The target is the bacterial chromosome segregation protein ParM.

Target sequence: MRLSGVQKDVLFVLYGLAERQLAGPFPAMQLFSILNKGRLQPVADTNFRRSCHTLNRHGLLSKYRDNQSLMLAFGLTEAGLEIAREVYHKRLTEME

Starting minibinder: QNLDRRLTRAEKRALERRFFAMPLEDPDAYRSMQAGFTPDPSDDDDDDDDDATPSIGDFIEFYRRILRNRRISPRFRAFLRREIAALERLAAQ

Here is the predicted structure of the unmutated complex.
């Protein structure tokens, strides 16, 4: 499976949150903000949304919605966690 | 008072922006928010899922659900009360 740079960034951030005990559904608006923090070229909202929905379509993210606020959230599936771990370790190797 | 009025997309985005400006450092607020997310297996061709807007009343109940958590910080509690009052004023217009 080929992953885009934005898709890898989404998986990387969610994996890091899971490692810090913030696993489970994470609000899409907050994930978008984290992704863009410190970037020279911000990810466009449409590209971010498309990337998350593609990852959900591929079974790497679960999609969630709050019944009252209708806020959208995503979390790693079991398959998504395994792929995110590979992305994370690969990036750590490149930093070494 | 029209609690059934749907928020506009701009109004929802402004509410979300203010809400997520509050830091996630409060784990009790985070857990209360997380508990309300339910799986949405709907068709992924539905781009308007990202643009869905709640009624004013539904958003007030979202904030009240979080307020029921007795462990949220006094600062976050005060923020939620101010946001509810503002939504009630909006519904009264």

All structures and binding effects described here come from computation rather than measurement.

## Step 1: Pro54

The first swap in the binder is proline 54 to aspartate, and the predicted result is a decline in binding. Pro54 rests against the target's Ser69 and Leu70, while aspartate keeps only the Leu70 contact. A charge may be a poor neighbor for that greasy side chain. The starting design remains the parent, the best design so far.

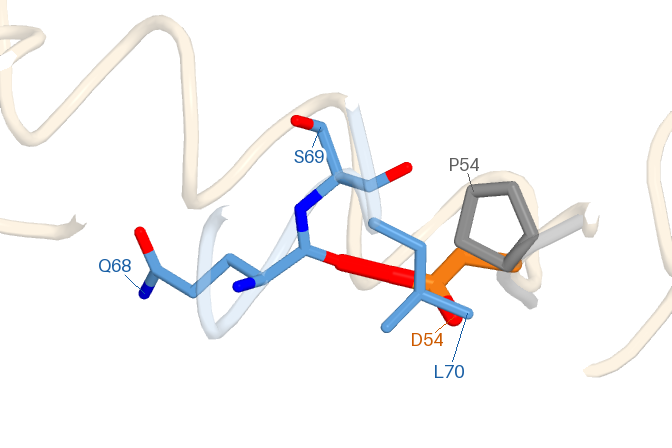
Proline 54 to aspartate, with the old side chain in gray, the new one in orange and target Gln68, Ser69 and Leu70 in blue. These views use one predicted model apiece and draw its polar contacts as dashes; the text follows the consensus of the predictions, so the two can differ.

## Step 2: Asp58

Carrying aspartate 58 to glycine, the binder is predicted to bind better than its parent. Asp58, in the third helix, leans on target Gln68, which glycine hardly reaches. Elsewhere, binder Asp46 gains a salt bridge to target Arg57. Removing the side chain may let the binder settle more comfortably, and this design becomes the parent.

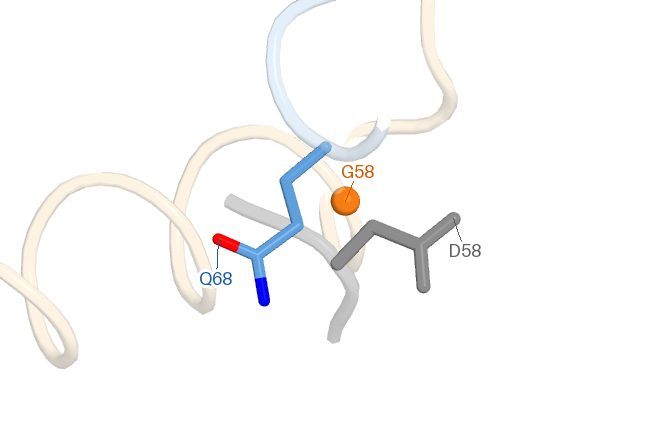
Aspartate 58 to glycine, beside target Gln68.

## Step 3: Glu16, Phe37 and Arg65

This variant combines glutamate 16 to isoleucine, phenylalanine 37 to glutamine and arginine 65 to leucine, and is modelled as far looser than the parent. Phe37, on the binder's strand, nestles among target Pro25, Pro27, Tyr64, Arg65, Asp66, Met71 and Ala73. Glutamine keeps only Asp66.

Binder Leu65 also loses arginine's salt bridge to target Asp66 and hydrogen bond to Gln68, while binder Ile16 preserves the contacts with target Met29 and Met71. The lost ring and salt bridge are both plausible causes.

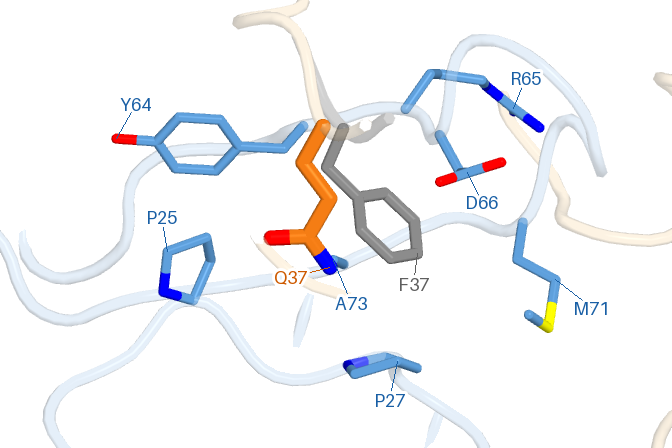
Phenylalanine 37 to glutamine, among target residues including Pro25, Pro27, Tyr64 and Asp66.

## Step 4: Phe37, Asp48 and Pro54

Placed in the parent, phenylalanine 37 to tyrosine, aspartate 48 to arginine and proline 54 to glycine leave predicted binding about where it was. Tyr37 still meets target Pro25, Tyr64, Asp66 and Ala73, suggesting that another aromatic ring can do much of the job. Position 48 has no steady partner either way, and Gly54 only grazes target Ser69 and Leu70. None of these swaps is kept.

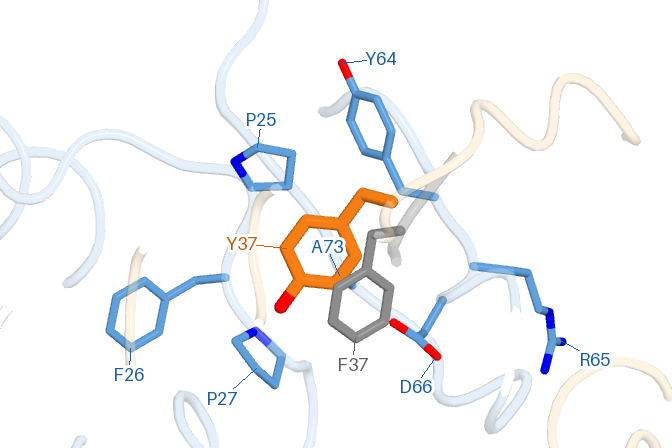
Phenylalanine 37 to tyrosine, with target residues including Pro25, Tyr64, Asp66 and Ala73.

## Step 5: Gln34

Next comes glutamine 34 to histidine, and computed binding declines. From the second helix, Gln34 hydrogen bonds to the target backbone at Ala23, Gly24 and Pro25. Histidine holds on to Pro25 alone, perhaps because its rigid ring follows this loop less well than a flexible amide. Glutamine stays.

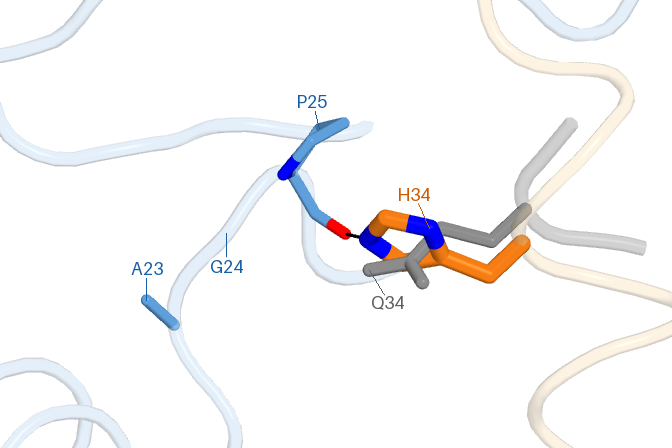
Glutamine 34 to histidine, beside target Ala23, Gly24 and Pro25.

## Step 6: Gln34 again

With glutamine 34 to serine, the binder is predicted to be weaker than the parent. Serine makes no lasting contact with the target loop that glutamine holds. Taken with histidine, this suggests that polarity is not enough without the reach and geometry to meet the backbone. The swap is dropped.

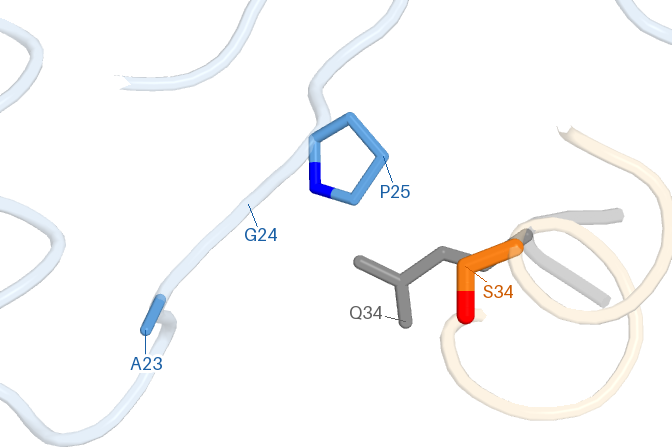
Glutamine 34 to serine, with target Ala23, Gly24 and Pro25.

## Step 7: Asp48

The aspartate 48 to alanine variant is expected to bind on par with the parent. Neither side chain, in the binder's long acidic loop, steadily engages the target, so this charge seems dispensable. The parent is unchanged.

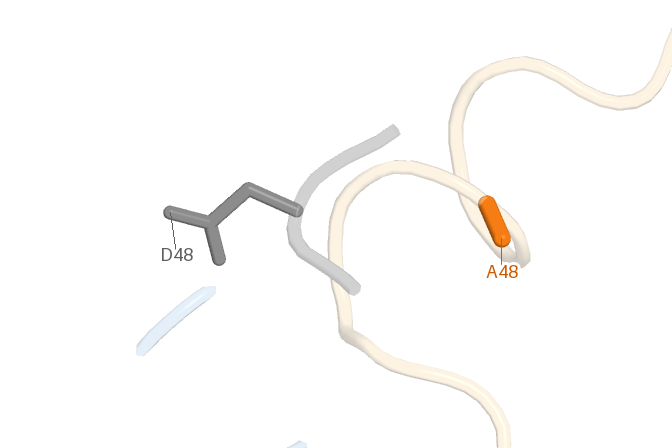
Aspartate 48 to alanine, with the old binder laid onto the new pose and no target residue close enough to draw.

## Step 8: Phe20, Tyr30 and Thr38

Together, phenylalanine 20 to alanine, tyrosine 30 to arginine and threonine 38 to arginine shift predicted binding favorably. In the first helix, Ala20 gives up target Pro27 and Met71, keeps Met29 and Gln30, and adds a backbone hydrogen bond to Gln30. Its binder neighbors Arg17 and Phe19 now reach target Met29 and Met71, respectively.

Arg30 touches target Phe26 as tyrosine did, and Arg38 retains the backbone pairing with target Arg65. The first helix may fit better, but no swap can be credited alone. All three enter the new parent.

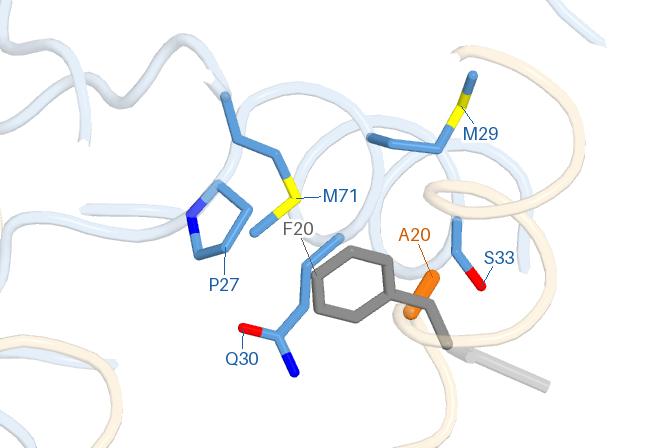
Phenylalanine 20 to alanine, near target Pro27, Met29, Gln30 and Met71.

## Step 9: Leu24, Arg38 and Phe62

The binder now receives leucine 24 to glutamate, arginine 38 to leucine and phenylalanine 62 to serine. The predicted outcome is a large decline. Glu24 loses target Phe26, and Ser62 keeps target Ser69 but loses Asp66 and Met71. Leu38 preserves the backbone pairing. Stripping hydrophobic contact from separate patches probably explains the drop, and the set is discarded.

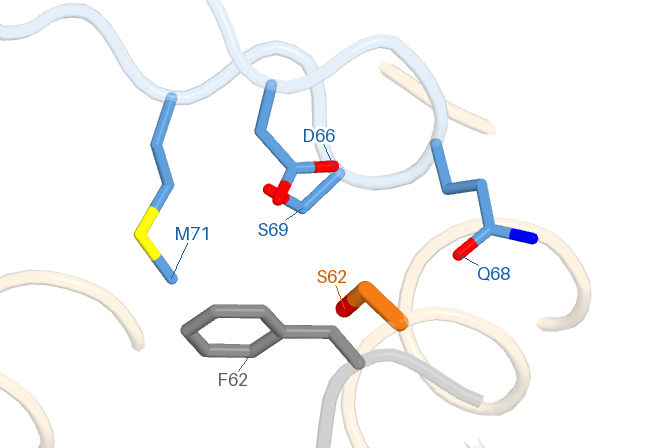
Phenylalanine 62 to serine, with target Asp66, Gln68, Ser69 and Met71.

## Step 10: Leu24

Carrying only leucine 24 to glutamate, the binder has weaker modelled binding than the parent. This loop residue trades target Phe26 and Gln30 for Ile34, and a carboxylate is presumably a poor substitute for leucine against an aromatic ring. The decline is smaller than in step 9, suggesting that the other swaps there added harm. Leucine stays.

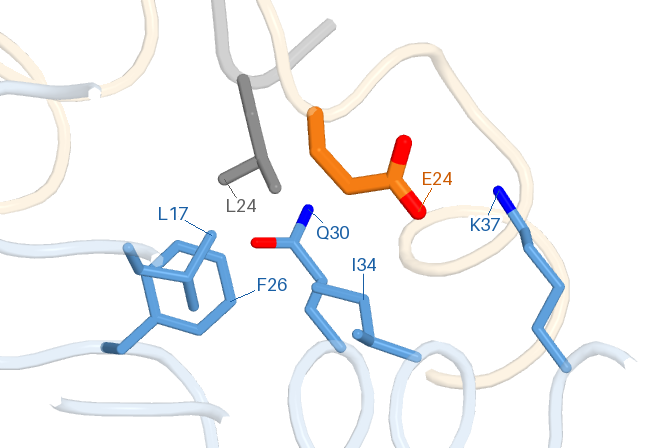
Leucine 24 to glutamate, near target Phe26, Gln30 and Ile34.

## Step 11: Arg30

The arginine 30 to phenylalanine variant is predicted to be looser than the parent. Phenylalanine keeps the contact with target Phe26 and adds Leu22, which looks like a good hydrophobic match. The contacts do not explain this result, and arginine is retained.

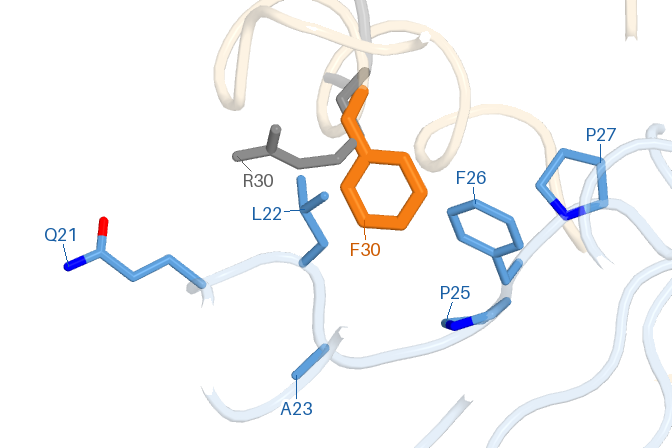
Arginine 30 to phenylalanine, with target residues including Leu22 and Phe26.

## Step 12: Asp48 again

Swapping aspartate 48 to glutamate leaves computed binding essentially unchanged. The side chain grows longer and keeps its charge, but still finds no steady partner on the target. The parent stands.

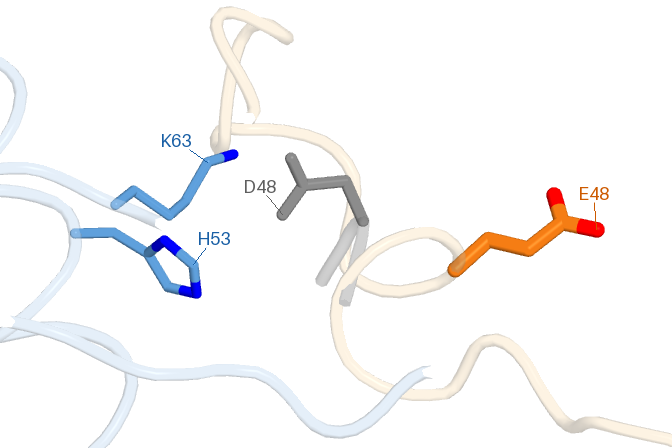
Aspartate 48 to glutamate, with target His53 and Lys63.

## Step 13: Glu61

The next swap is glutamate 61 to threonine, and the prediction is no real change in binding. In the third helix, threonine settles against target Gln68, which glutamate only brushes. Meanwhile, binder Asp50 loses its salt bridge to target Arg49. These effects may cancel or simply be small, and the swap is not kept.

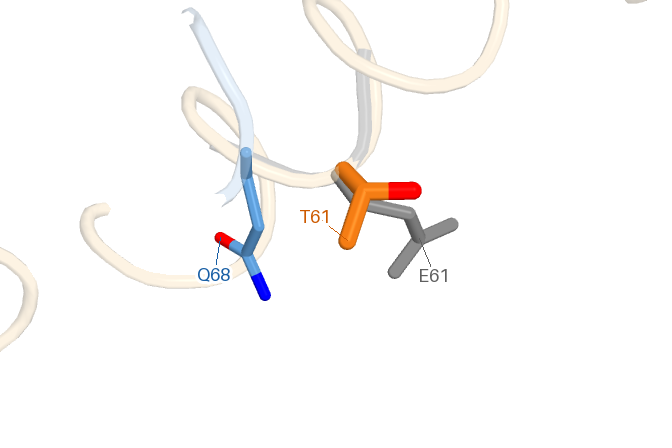
Glutamate 61 to threonine, beside target Gln68.

## Step 14: Met22, Asp46 and Pro54

With methionine 22 to glutamate, aspartate 46 to glutamate and proline 54 to leucine, predicted binding is greatly impaired. Glu22 loses a glancing contact with target Gln30, while Glu46 gains a salt bridge to target Arg57. Leu54 only skims target Ser69 and Leu70, where proline sits snugly, and binder Lys12 loses its hydrogen bond to the Leu70 backbone. A disturbed fit around that target residue is plausible, though the swaps cannot be separated. None is carried forward.

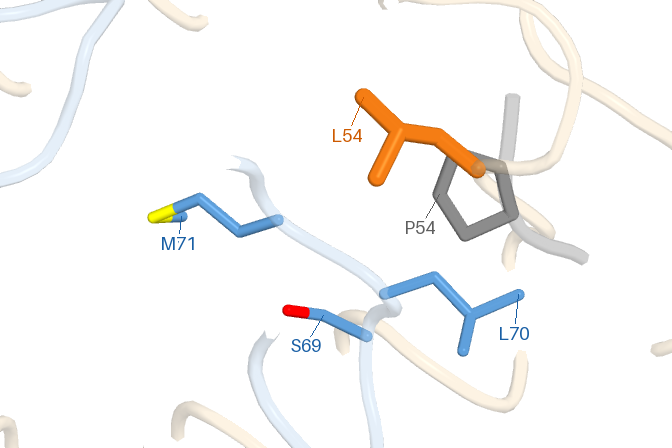
Proline 54 to leucine near target Ser69, Leu70 and Met71, with the old binder laid onto the new pose.

## Step 15: Arg38

The arginine 38 to asparagine variant is modelled as binding about as well as the parent. Both residues pair with target Arg65 backbone to backbone, which probably explains why the side chain matters little. Arginine remains.

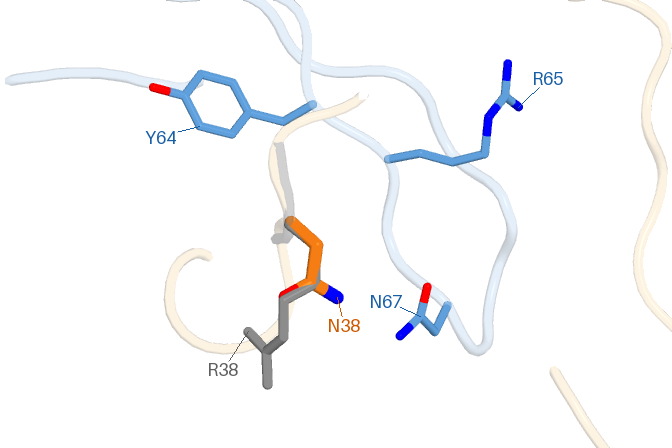
Arginine 38 to asparagine, alongside target Tyr64, Arg65 and Asn67.

## Step 16: Phe59

Placed in the parent, phenylalanine 59 to tyrosine leaves expected binding roughly level. This third-helix ring keeps target Ser69 but loses Met71, while binder Lys12 gains contact with target Leu70. The added hydroxyl seems tolerated without helping, so the parent stays.

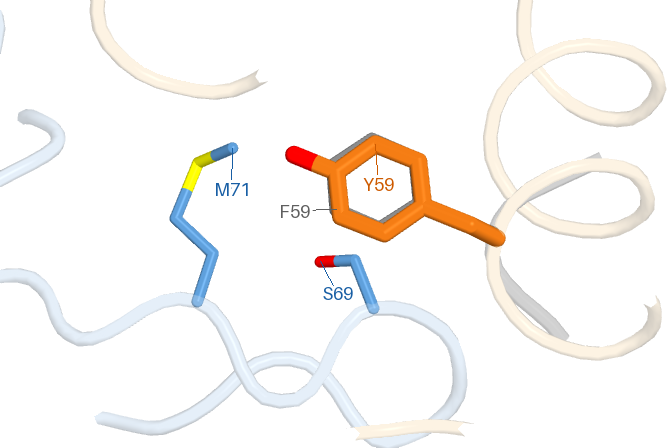
Phenylalanine 59 to tyrosine, with target Ser69 and Met71.

## Step 17: Leu24, Phe37 and Asp48

Here the swaps are leucine 24 to glutamine, phenylalanine 37 to isoleucine and aspartate 48 to threonine, and predicted binding declines. Gln24 lets go of target Phe26 and Gln30. Ile37 keeps most of the ring's partners but loses target Pro27, and position 48 stays unengaged. Either loss of contact could be responsible, and the variant is set aside.

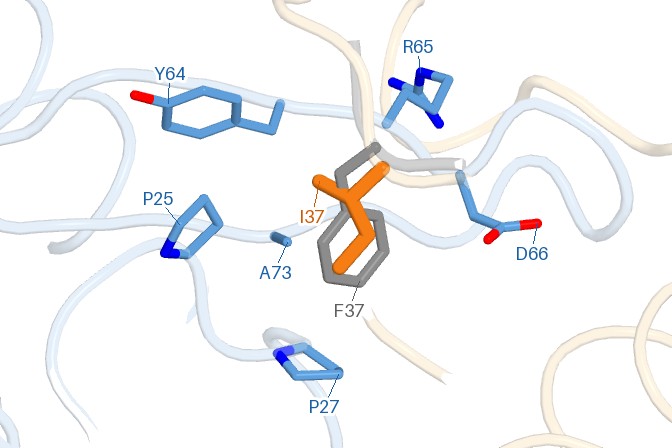
Phenylalanine 37 to isoleucine, among target Pro25, Pro27, Tyr64, Asp66 and Ala73.

## Step 18: Arg13, Leu24 and Asp48

Carrying arginine 13 to lysine, leucine 24 to threonine and aspartate 48 to histidine, the binder is predicted to bind less well than the parent. Lys13, in the first helix, preserves arginine's salt bridge to target Asp45, and position 48 again has no steady contact. Thr24 loses target Phe26 and Gln30, making it the likeliest cause given step 10. The parent is kept.

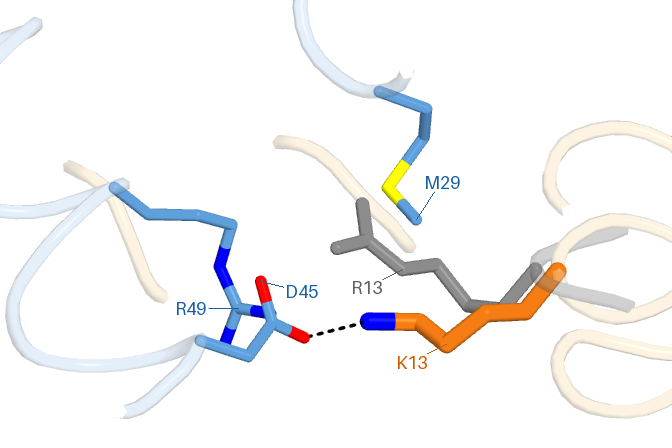
Arginine 13 to lysine, with target Met29, Asp45 and Arg49.

## The resulting design

The best design is the one from step 8, with far better predicted binding than the start and a confidently modelled interface. It carries phenylalanine 20 to alanine, tyrosine 30 to arginine, threonine 38 to arginine and aspartate 58 to glycine.

Final sequence: QNLDRRLTRAEKRALERRFAAMPLEDPDARRSMQAGFRPDPSDDDDDDDDDATPSIGGFIEFYRRILRNRRISPRFRAFLRREIAALERLAAQ

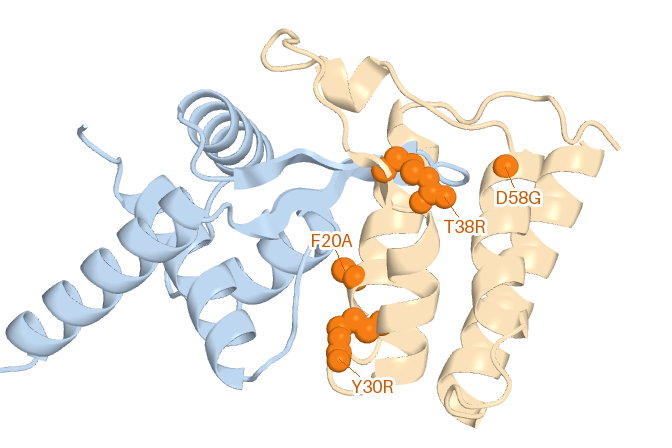
The final complex, with the target in pale blue, the binder in pale orange and the side chains that differ from the start as orange spheres.

## What ParM wants from a binder

The predictions favor a binder that pairs its backbone with target Lys63, Arg65 and Asn67, and sets an aromatic ring at position 37 among target Pro25, Tyr64 and Ala73. They also favor leucine at 24 against target Phe26 and Gln30, and glutamine at 34 to reach the target backbone around Ala23 and Pro25. Binder Phe62 and Arg65, both meeting target Asp66, look worth keeping, though that evidence comes from combined swaps.

Small side chains can suit this surface too: glycine is favored at binder position 58, as is alanine at 20 in company with arginines at 30 and 38. Position 48 appears permissive, and asparagine at 38, tyrosine at 59 and threonine at 61 are tolerated.

The predictions argue against polar or charged residues at binder position 24, histidine or serine at 34, aspartate in place of Pro54, and phenylalanine in place of Arg30, even though that ring touches more of the target.